# A nanobody against cyanobacterial SepF

The starting design was a 112-residue nanobody, modelled lying across the strands and neighbouring loops of SepF, a cell division protein from Cyanobacteriota. All structures and outcomes here were computed rather than measured, so the predicted effects on binding may be mistaken.

Target sequence: MAMVLNESTDRVRIKIMRPKSIAEASQCISAVREGITVVLGLGGMNPDEAQRIVDFVAGGVLALDGHRSRISEEVVLFAPILAKINLVSTETKEAA

Starting nanobody: EVQLVESGGGLVQAGGSLRLSCVASGITLINNILAWYRQPPGNERDWVATIVQDDALYADSVKGRFTVSRDNAKNTLYLQMNSLEPEDTATYYCWDNRYNIWGQGTLVTVSS

The two are predicted to dock like this:
Amino acid sequence: MAMVLNESTDRVRIKIMRPKSIAEASQCISAVREGITVVLGLGGMNPDEAQRIVDFVAGGVLALDGHRSRISEEVVLFAPILAKINLVSTETKEAA
Amino acid sequence: EVQLVESGGGLVQAGGSLRLSCVASGITLINNILAWYRQPPGNERDWVATIVQDDALYADSVKGRFTVSRDNAKNTLYLQMNSLEPEDTATYYCWDNRYNIWGQGTLVTVSS
């Protein structure tokens, strides 16, 4: 079991990403698919556009059975299915 | 025993600076998602900054005035706070996502 999950056993792969468009946001989904936990930075962005980007990434991560946890209004965590992340704000997230 | 301990808070005049420290014991902070939060008196805890490796995100209210950093050799997270304003008055907490632990907090009071 463990050997099949090499990316999940290297579970400390974490990156901050600051997408400004849907094209860049798709890179965030690809990173999660590859086993990277993405800390999505939305600061300084138009709130409606930020929400569109968050929803786009969330949809892709949901399709990967990944996890979402909102750190703040400006920062959202997206993680692969086997990664351990913890809820900081108002709701319980999927945790390993 | 696993814990985070904040220090460096105190009373400071508006326009002044403080440097907060968060020392970890029983765990290593390397490759973790680390954050500072603050809780103003009578209010909810607000996010201040997050650091992953050598990259960081800041709340708009502190951007340009606060800098988060870490020293892996000392297993310590720092928050340098410059150009402090009375609205920065709060108890400041550090948080480690991997272990889901918080420090006890350190009080910063900024007087006008």
């Amino acid at each position: 079991m463990a050997m099949v999950l090499n990316e999940s056993t290297d579970r400390v792969r974490i990156k901050i990403m600051r997408p400004k468009s849907i094209a860049e946001a798709s890179q965030c989904i690809s990173a999660v698919r590859e086993g990277i936990t993405v800390v999505l930075g939305l600061g300084g962005m138009n709130p409606d556009e930020a929400q569109r980007i968050v929803d786009f990434v969330a949809g892709g991560v949901l399709a990967l059975d990944g996890h979402r946890s909102r750190i703040s209004e400006e920062v959202v965590l997206f993680a692969p299915i086997l990664a351990k992340i913890n809820l900081v704000s108002t709701e319980t997230k999927e945790a390993a | 025993e696993v814990q985070l301990v904040e220090s460096g808070g105190g009373l400071v005049q508006a326009g002044g600076s403080l440097r907060l420290s968060c020392v970890a014991s029983g765990i290593t902070l390397i490759n973790n998602i680390l954050a500072w939060y603050r809780q103003p008196p009578g209010n909810e805890r607000d996010w201040v900054a997050t650091i992953v490796q050598d990259d960081a995100l800041y709340a708009d209210s502190v951007k340009g005035r606060f800098t988060v950093s870490r020293d892996n050799a000392k297993n310590t997270l720092y928050l340098q706070m410059n150009s402090l304003e009375p609205e920065d008055t709060a108890t400041y907490y550090c948080w480690d996502n991997r272990y889901n632990i918080w420090g006890q907090g350190t009080l910063v009071t900024v007087s006008s």

Numbering runs sequentially along each chain, without an antibody scheme. The binder's Ile33 (CDR1) and Val52 and Leu57 (CDR2) covered a hydrophobic patch that included target Ile14, Ile16, Val39, Val75 and Leu77. Framework Tyr37 and Trp47 met the target around Ile71, while CDR3 lay against target Asn86 and Val88. Each mutant carried edits to the binder and was compared with the parent sequence, the best design up to that point.

## The CDR loops along the target's strands

The first mutant, Asp55→Tyr with Tyr99→His, ranked far worse. Asp55 had rested on target Ile16 and formed a salt bridge with target Arg18, whereas Tyr99 only grazed target Asn86. The mutant had no reliable placement on SepF. Losing the charge pair was a plausible cause, although the edits were not separated.

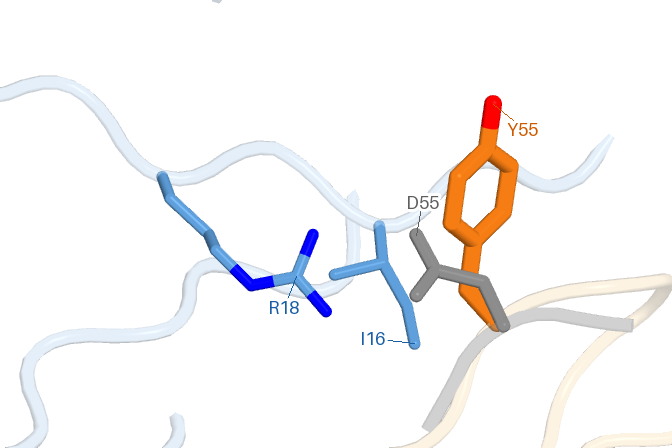
Asp55→Tyr laid onto the parent's pose near target Ile16 and Arg18, with the old side chain gray, the new one orange and target residues blue. Each close-up shows one of several predicted models, with close polar atoms joined by dashes; the discussion ignores those that don't recur across predictions.

Leu57→Ile with Asn97→Asp was predicted to be very harmful. Leu57 had nestled among target Ile16, Arg18, Gly41 and Val75, and Asn97 had hydrogen-bonded with target Asn86. One edit moved a side-chain branch and the other added a charge. With no dependable pose, either could have been responsible.

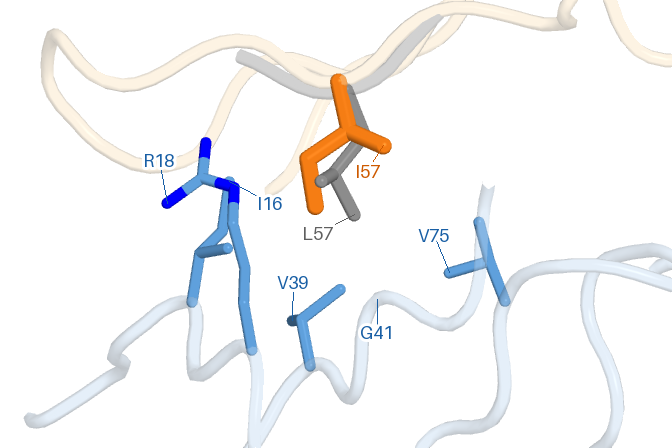
Leu57→Ile laid onto the parent's pose near target Ile16, Arg18, Gly41 and Val75.

With Ala56→Pro alone, predicted binding was far weaker. The backbone of Ala56 had hydrogen-bonded to target Arg18. Proline lacks an amide hydrogen and restricts backbone shape, which may explain why no convincing complex emerged.

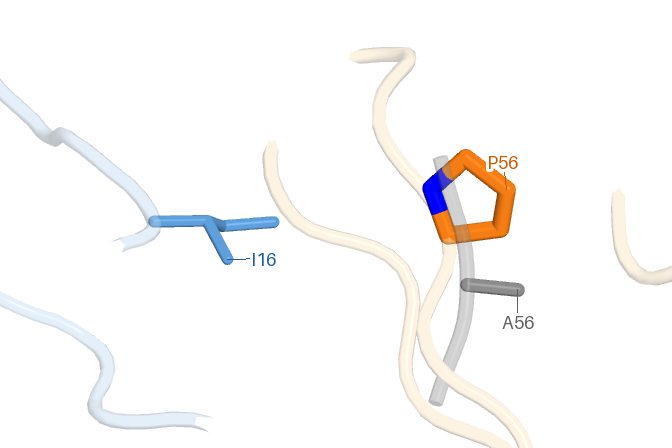
Ala56→Pro beside target Ile16.

Leu57→Gln with Asn97→Phe ranked far below the parent sequence. Glutamine brought a polar group to the largely hydrophobic site around target Ile16 and Val75, while phenylalanine replaced a small polar residue beside target Asn86. The pose became uncertain, and neither edit could be singled out.

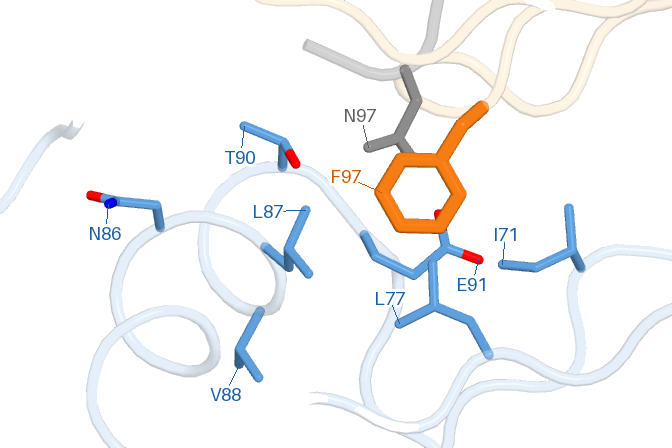
Asn97→Phe near target Leu77, Asn86 and Val88.

For Ala56→Val with Leu57→Ile, predicted binding was again much weaker. Both new residues branch close to the backbone, so they may have crowded the stretch of CDR2 that met target Ile16 and Arg18. There was no trustworthy pose to check this against.

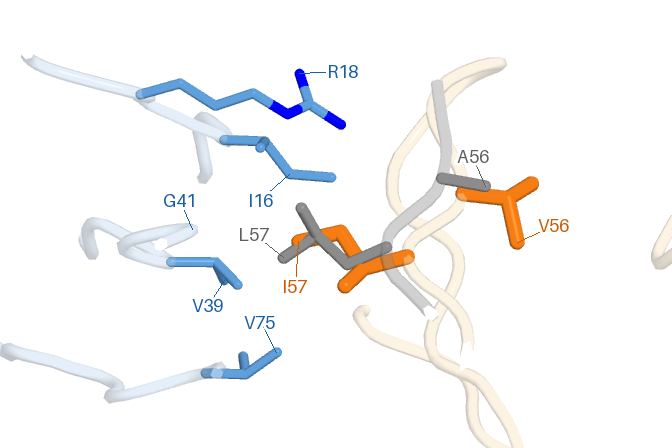
Ala56→Val and Leu57→Ile near target Ile16, Arg18, Val39 and Val75.

Asn31→Leu with Val52→Ile was predicted to do great harm. Asn31 had only brushed target Ile14, but Val52 had sat against both Ile14 and Ile16. An extra carbon might have overfilled that space, though this was only an inference from a paired change that left the pose unresolved.

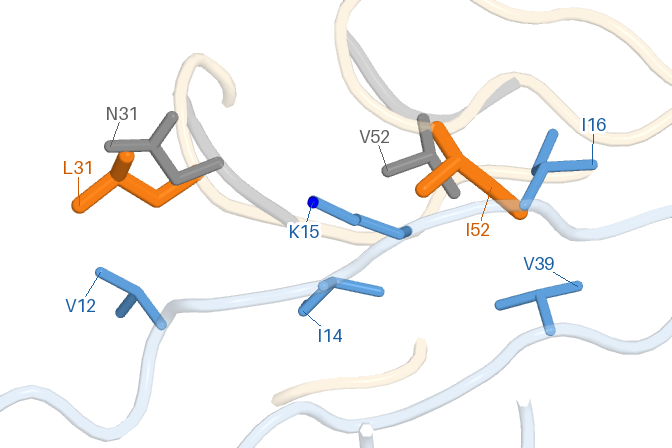
Asn31→Leu and Val52→Ile laid onto the parent's pose near target Val12, Ile14 and Ile16.

## Around target Leu77, Val39 and Asn86

Asn97→Met ranked better, and this mutant became the parent sequence. Asn97's hydrogen bonds with target Asn86 gave way to methionine packing against target Leu77. The binder shifted, so that its Ile33 left Leu77 and its Tyr37 and Trp95 left target Val88. A flexible nonpolar side chain apparently suited this edge of the patch well enough to offset those losses.

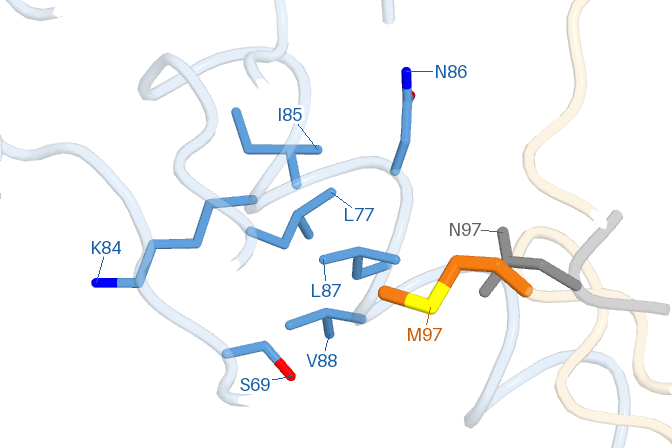
Asn97→Met near target Leu77, Asn86 and Val88.

Asn32→Glu with Thr50→Leu was predicted to be helpful, and both edits were carried forward. Thr50 had made no lasting contact, but the longer, nonpolar leucine reached target Val39. Position 32 lost its faint touch on target Ile14. As the pose moved, binder Ile33 came off Val39 and binder Asp60 met target Gly43. Leucine's new packing offered an explanation, but the gain belonged to the pair.

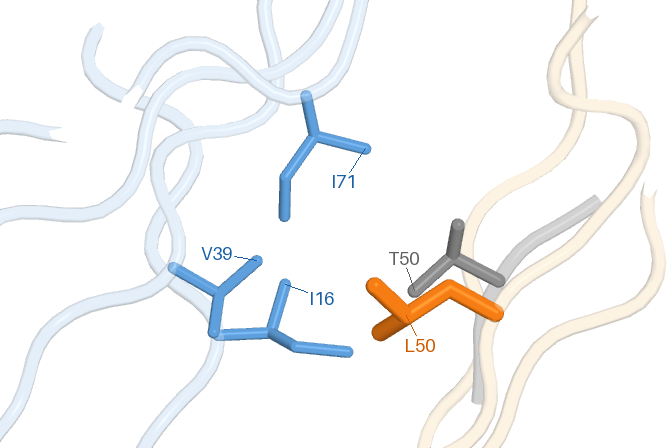
Thr50→Leu near target Ile16, Val39 and Ile71.

Arg98→His was predicted to be harmless but no help, and was not kept. Arginine now only skimmed target Asn86, and histidine similarly skimmed target Lys84 and Asn86. Binder Asp60 lost its contact with target Gly43 at no evident cost.

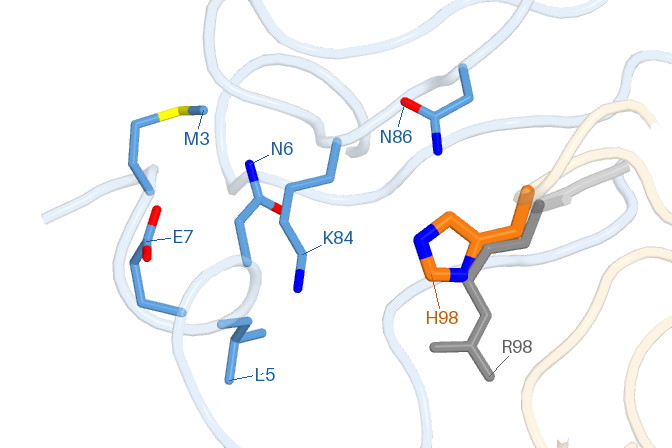
Arg98→His near target Lys84 and Asn86.

The mutant combining Ala56→Tyr and Asn100→Leu ranked far worse and could not be placed with confidence. Asn100 had been only loosely near target Val88, Ser89 and Thr92, whereas Ala56 supplied the backbone bond to target Arg18. A bulky ring there may have disturbed CDR2, although a cost from the leucine could not be excluded.

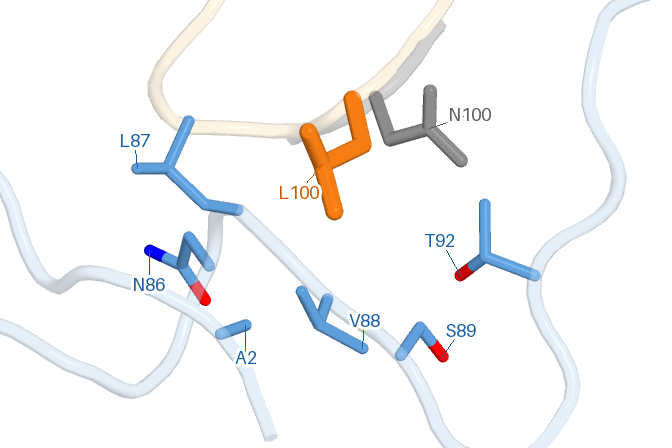
Asn100→Leu near target Val88, Ser89 and Thr92.

## CDR2 and the margins of the interface

Leu57→Phe on its own made predicted binding far weaker, with no settled pose. Leucine had fitted among target Ile16, Arg18, Gly41 and Val75. Because phenylalanine is also hydrophobic, the result suggested that size and shape mattered here.

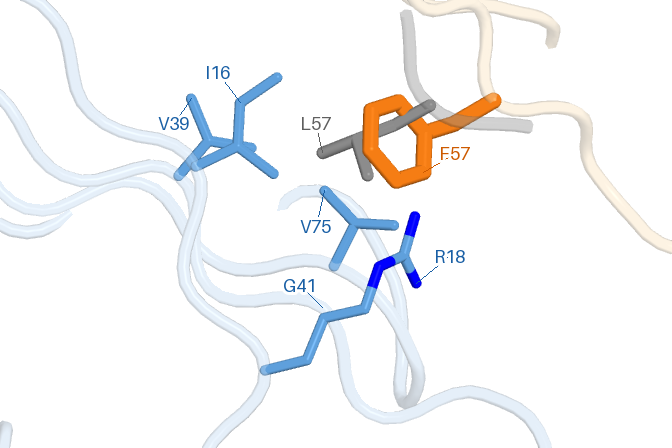
Leu57→Phe near target Ile16, Arg18, Gly41 and Val75.

Leu57→Lys was predicted to be severely harmful, and also gave no reliable complex. In the parent's arrangement, lysine would have put a positive charge beside nonpolar target Ile16 and Val75 and close to positive Arg18, probably a poor substitute for leucine's packing.

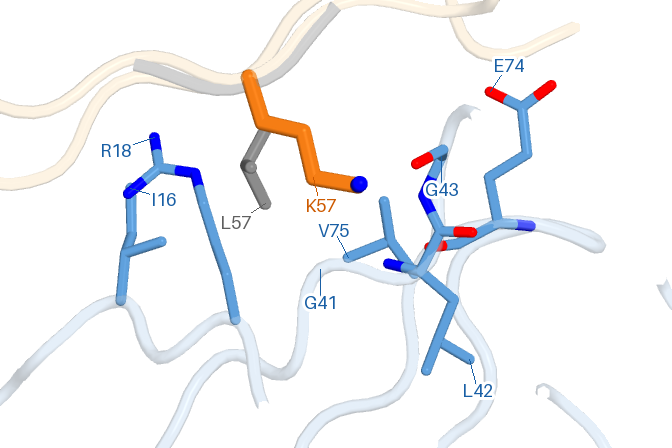
Leu57→Lys laid onto the parent's pose near target Ile16, Arg18 and Val75.

Arg98→Lys with Asn100→Lys ranked about level with the parent sequence, which stayed in place. Position 98 gave up its slight contact with target Asn86, and position 100 traded marginal contacts around target Val88 for one with Leu87. Both seemed too peripheral in this pose for the changes to matter.

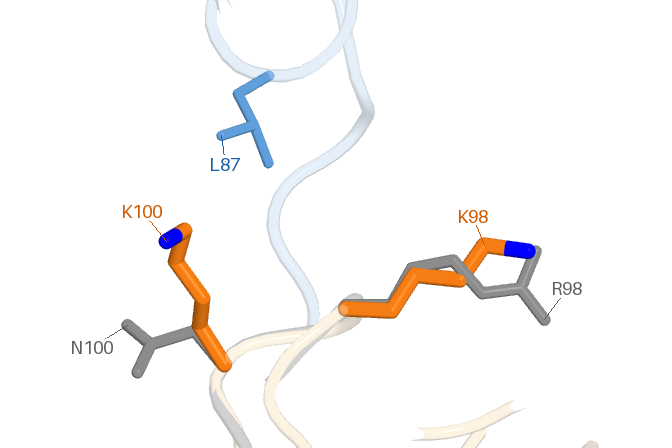
Arg98→Lys and Asn100→Lys near target Leu87, with the parent laid onto the mutant's pose.

Predicted binding became much weaker with Leu50→Tyr and Ala59→Asp. Leu50 had pressed on target Val39, and Ala59 had lain just within reach of target Glu74. Crowding by the ring or repulsion between the acids could each have contributed, and the uncertain pose did not distinguish them.

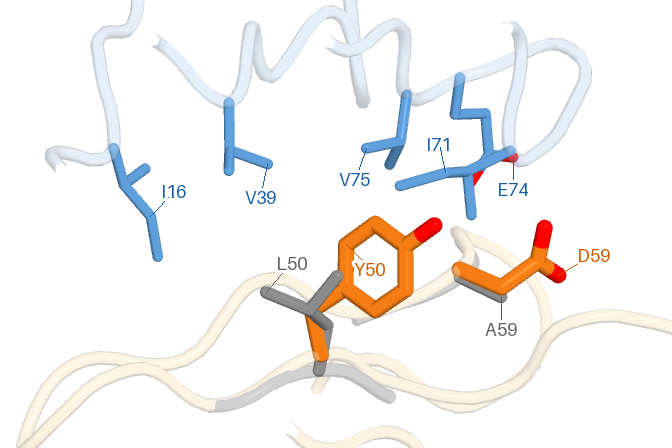
Leu50→Tyr and Ala59→Asp laid onto the parent's pose near target Val39, Ile71 and Glu74.

Gln53→Tyr with Trp95→Gly ranked better, giving a new parent sequence. Glutamine had hardly reached target Val12 and Ile14, whereas tyrosine lay against Ile14. Neither tryptophan nor glycine at 95 held a steady target contact. The binder repositioned, and its Ile33 regained target Val39 and Leu77, while its Asp60 lost contact with target Gly43 and hydrogen bonds with Gly44 and Glu74. The added ring may have extended the hydrophobic contact, or removing tryptophan may have let the binder settle, but neither edit was tried alone.

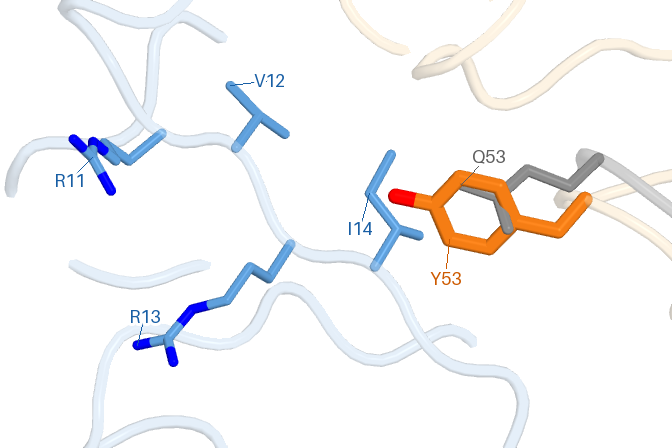
Gln53→Tyr near target Val12 and Ile14.

Leu50→Ala with Leu57→Phe was predicted to be highly harmful and yielded no credible pose. Leu50 by now covered target Ile16 and Val39, and Leu57 met target Ile16, Gly41 and Val75. Shrinking one side chain did not make up for enlarging the other. Since Phe57 had already fared badly alone, alanine's own effect remained unknown.

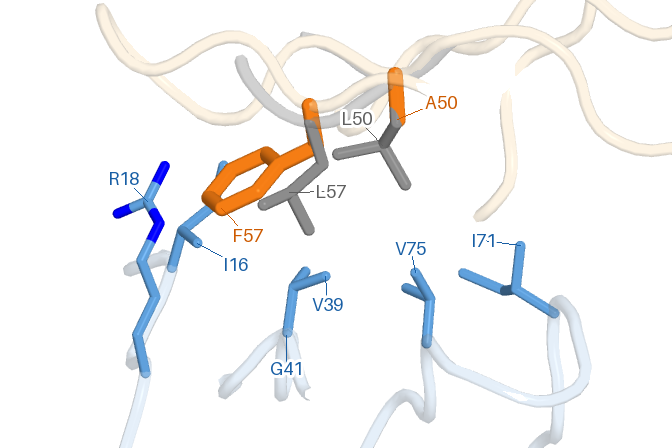
Leu50→Ala and Leu57→Phe laid onto the parent's pose near target Ile16, Val39 and Val75.

Leu57→Pro with Tyr99→Asn ranked far worse, with the binder's position left in doubt. Proline would have shortened the reach toward target Ile16 and Val75 and constrained CDR2. That seemed a likelier cause than losing Tyr99's light touch on target Asn86, though both changed together.

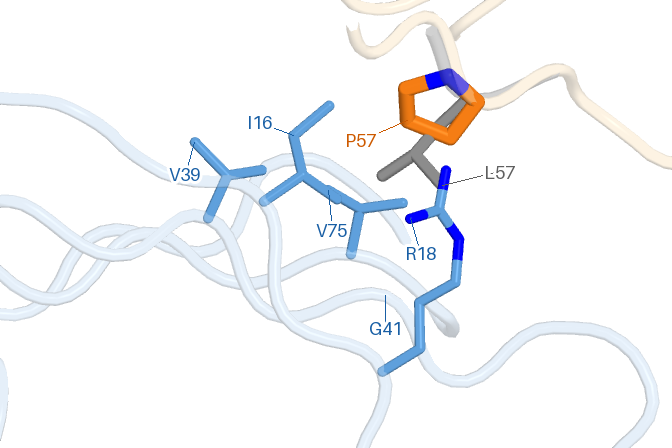
Leu57→Pro laid onto the parent's pose near target Ile16, Gly41 and Val75.

Tyr58→Gln left predicted binding essentially unchanged and was not adopted. Both side chains only grazed target Glu74. Binder Asp60 recovered its contacts with target Gly43, Gly44 and Glu74, which suggested that these counted for little.

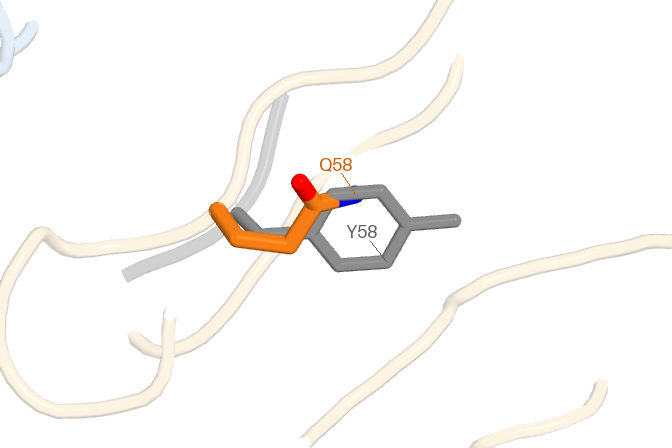
Tyr58→Gln, with no target residue close enough to be drawn.

Leu57→Ile by itself ranked worse, though less drastically than the paired mutants containing it. Isoleucine still met target Ile16 and Val75 but lost Gly41. The two side chains have the same atoms, so the position of the branch probably accounted for the poorer fit.

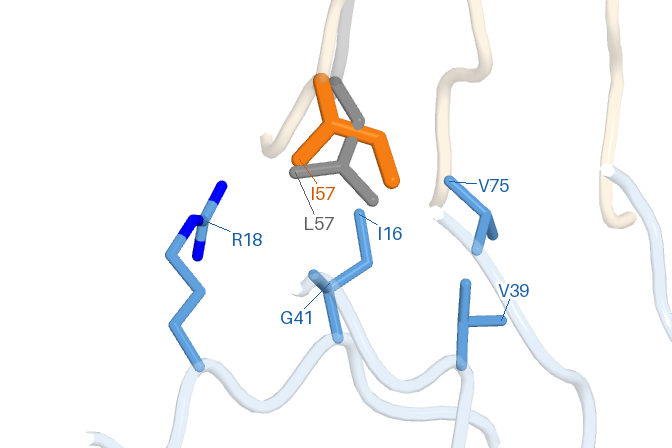
Leu57→Ile near target Ile16, Gly41 and Val75.

## What SepF wants from a binder

The best design carried Asn32→Glu, Thr50→Leu, Gln53→Tyr, Trp95→Gly and Asn97→Met. It ranked far better than the start, and its interface was predicted with confidence.

Final nanobody: EVQLVESGGGLVQAGGSLRLSCVASGITLINEILAWYRQPPGNERDWVALIVYDDALYADSVKGRFTVSRDNAKNTLYLQMNSLEPEDTATYYCGDMRYNIWGQGTLVTVSS

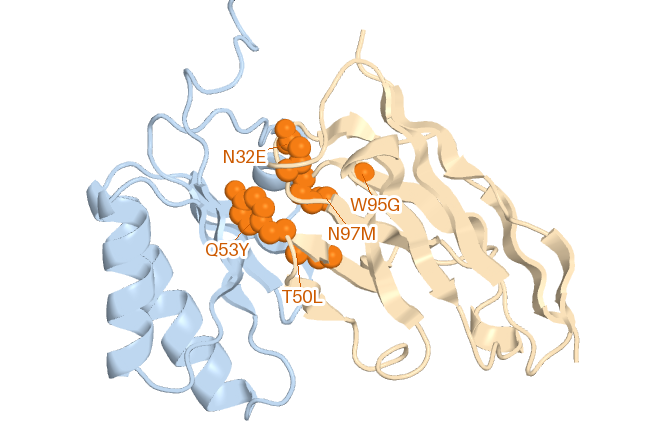
The final complex, with the target pale blue, the binder pale orange and side chains that differ from the start as orange spheres.

The predictions favored well-fitted hydrophobic cover for target Ile14, Ile16, Val39, Val75 and Leu77, supplied by binder Ile33, Leu50, Val52, Tyr53 and Leu57. Leucine at 57 was the clearest preference, since isoleucine, phenylalanine and lysine each ranked worse alone. Leu50 and Tyr53 arrived in paired edits, so their individual value was less certain. Methionine was favored over asparagine at 97, although it held no steady target contact in the final pose.

Around that patch, the favored designs kept an acidic Asp55 and the backbone of a small Ala56 against target Arg18. They also kept aromatic Tyr37 and Trp47 by target Ile71, although these two were never varied. Binder positions 58, 98 and 100 tolerated the polar replacements tried, but Arg98 ended up against target Val12, so its tolerance may have depended on the pose. The predictions argued against proline at 56 and against bulk, charge or altered branching at 57. More tentatively, they discouraged removing the charge at 55, enlarging 52 or 56, and putting a ring at 50 or another acid near target Glu74.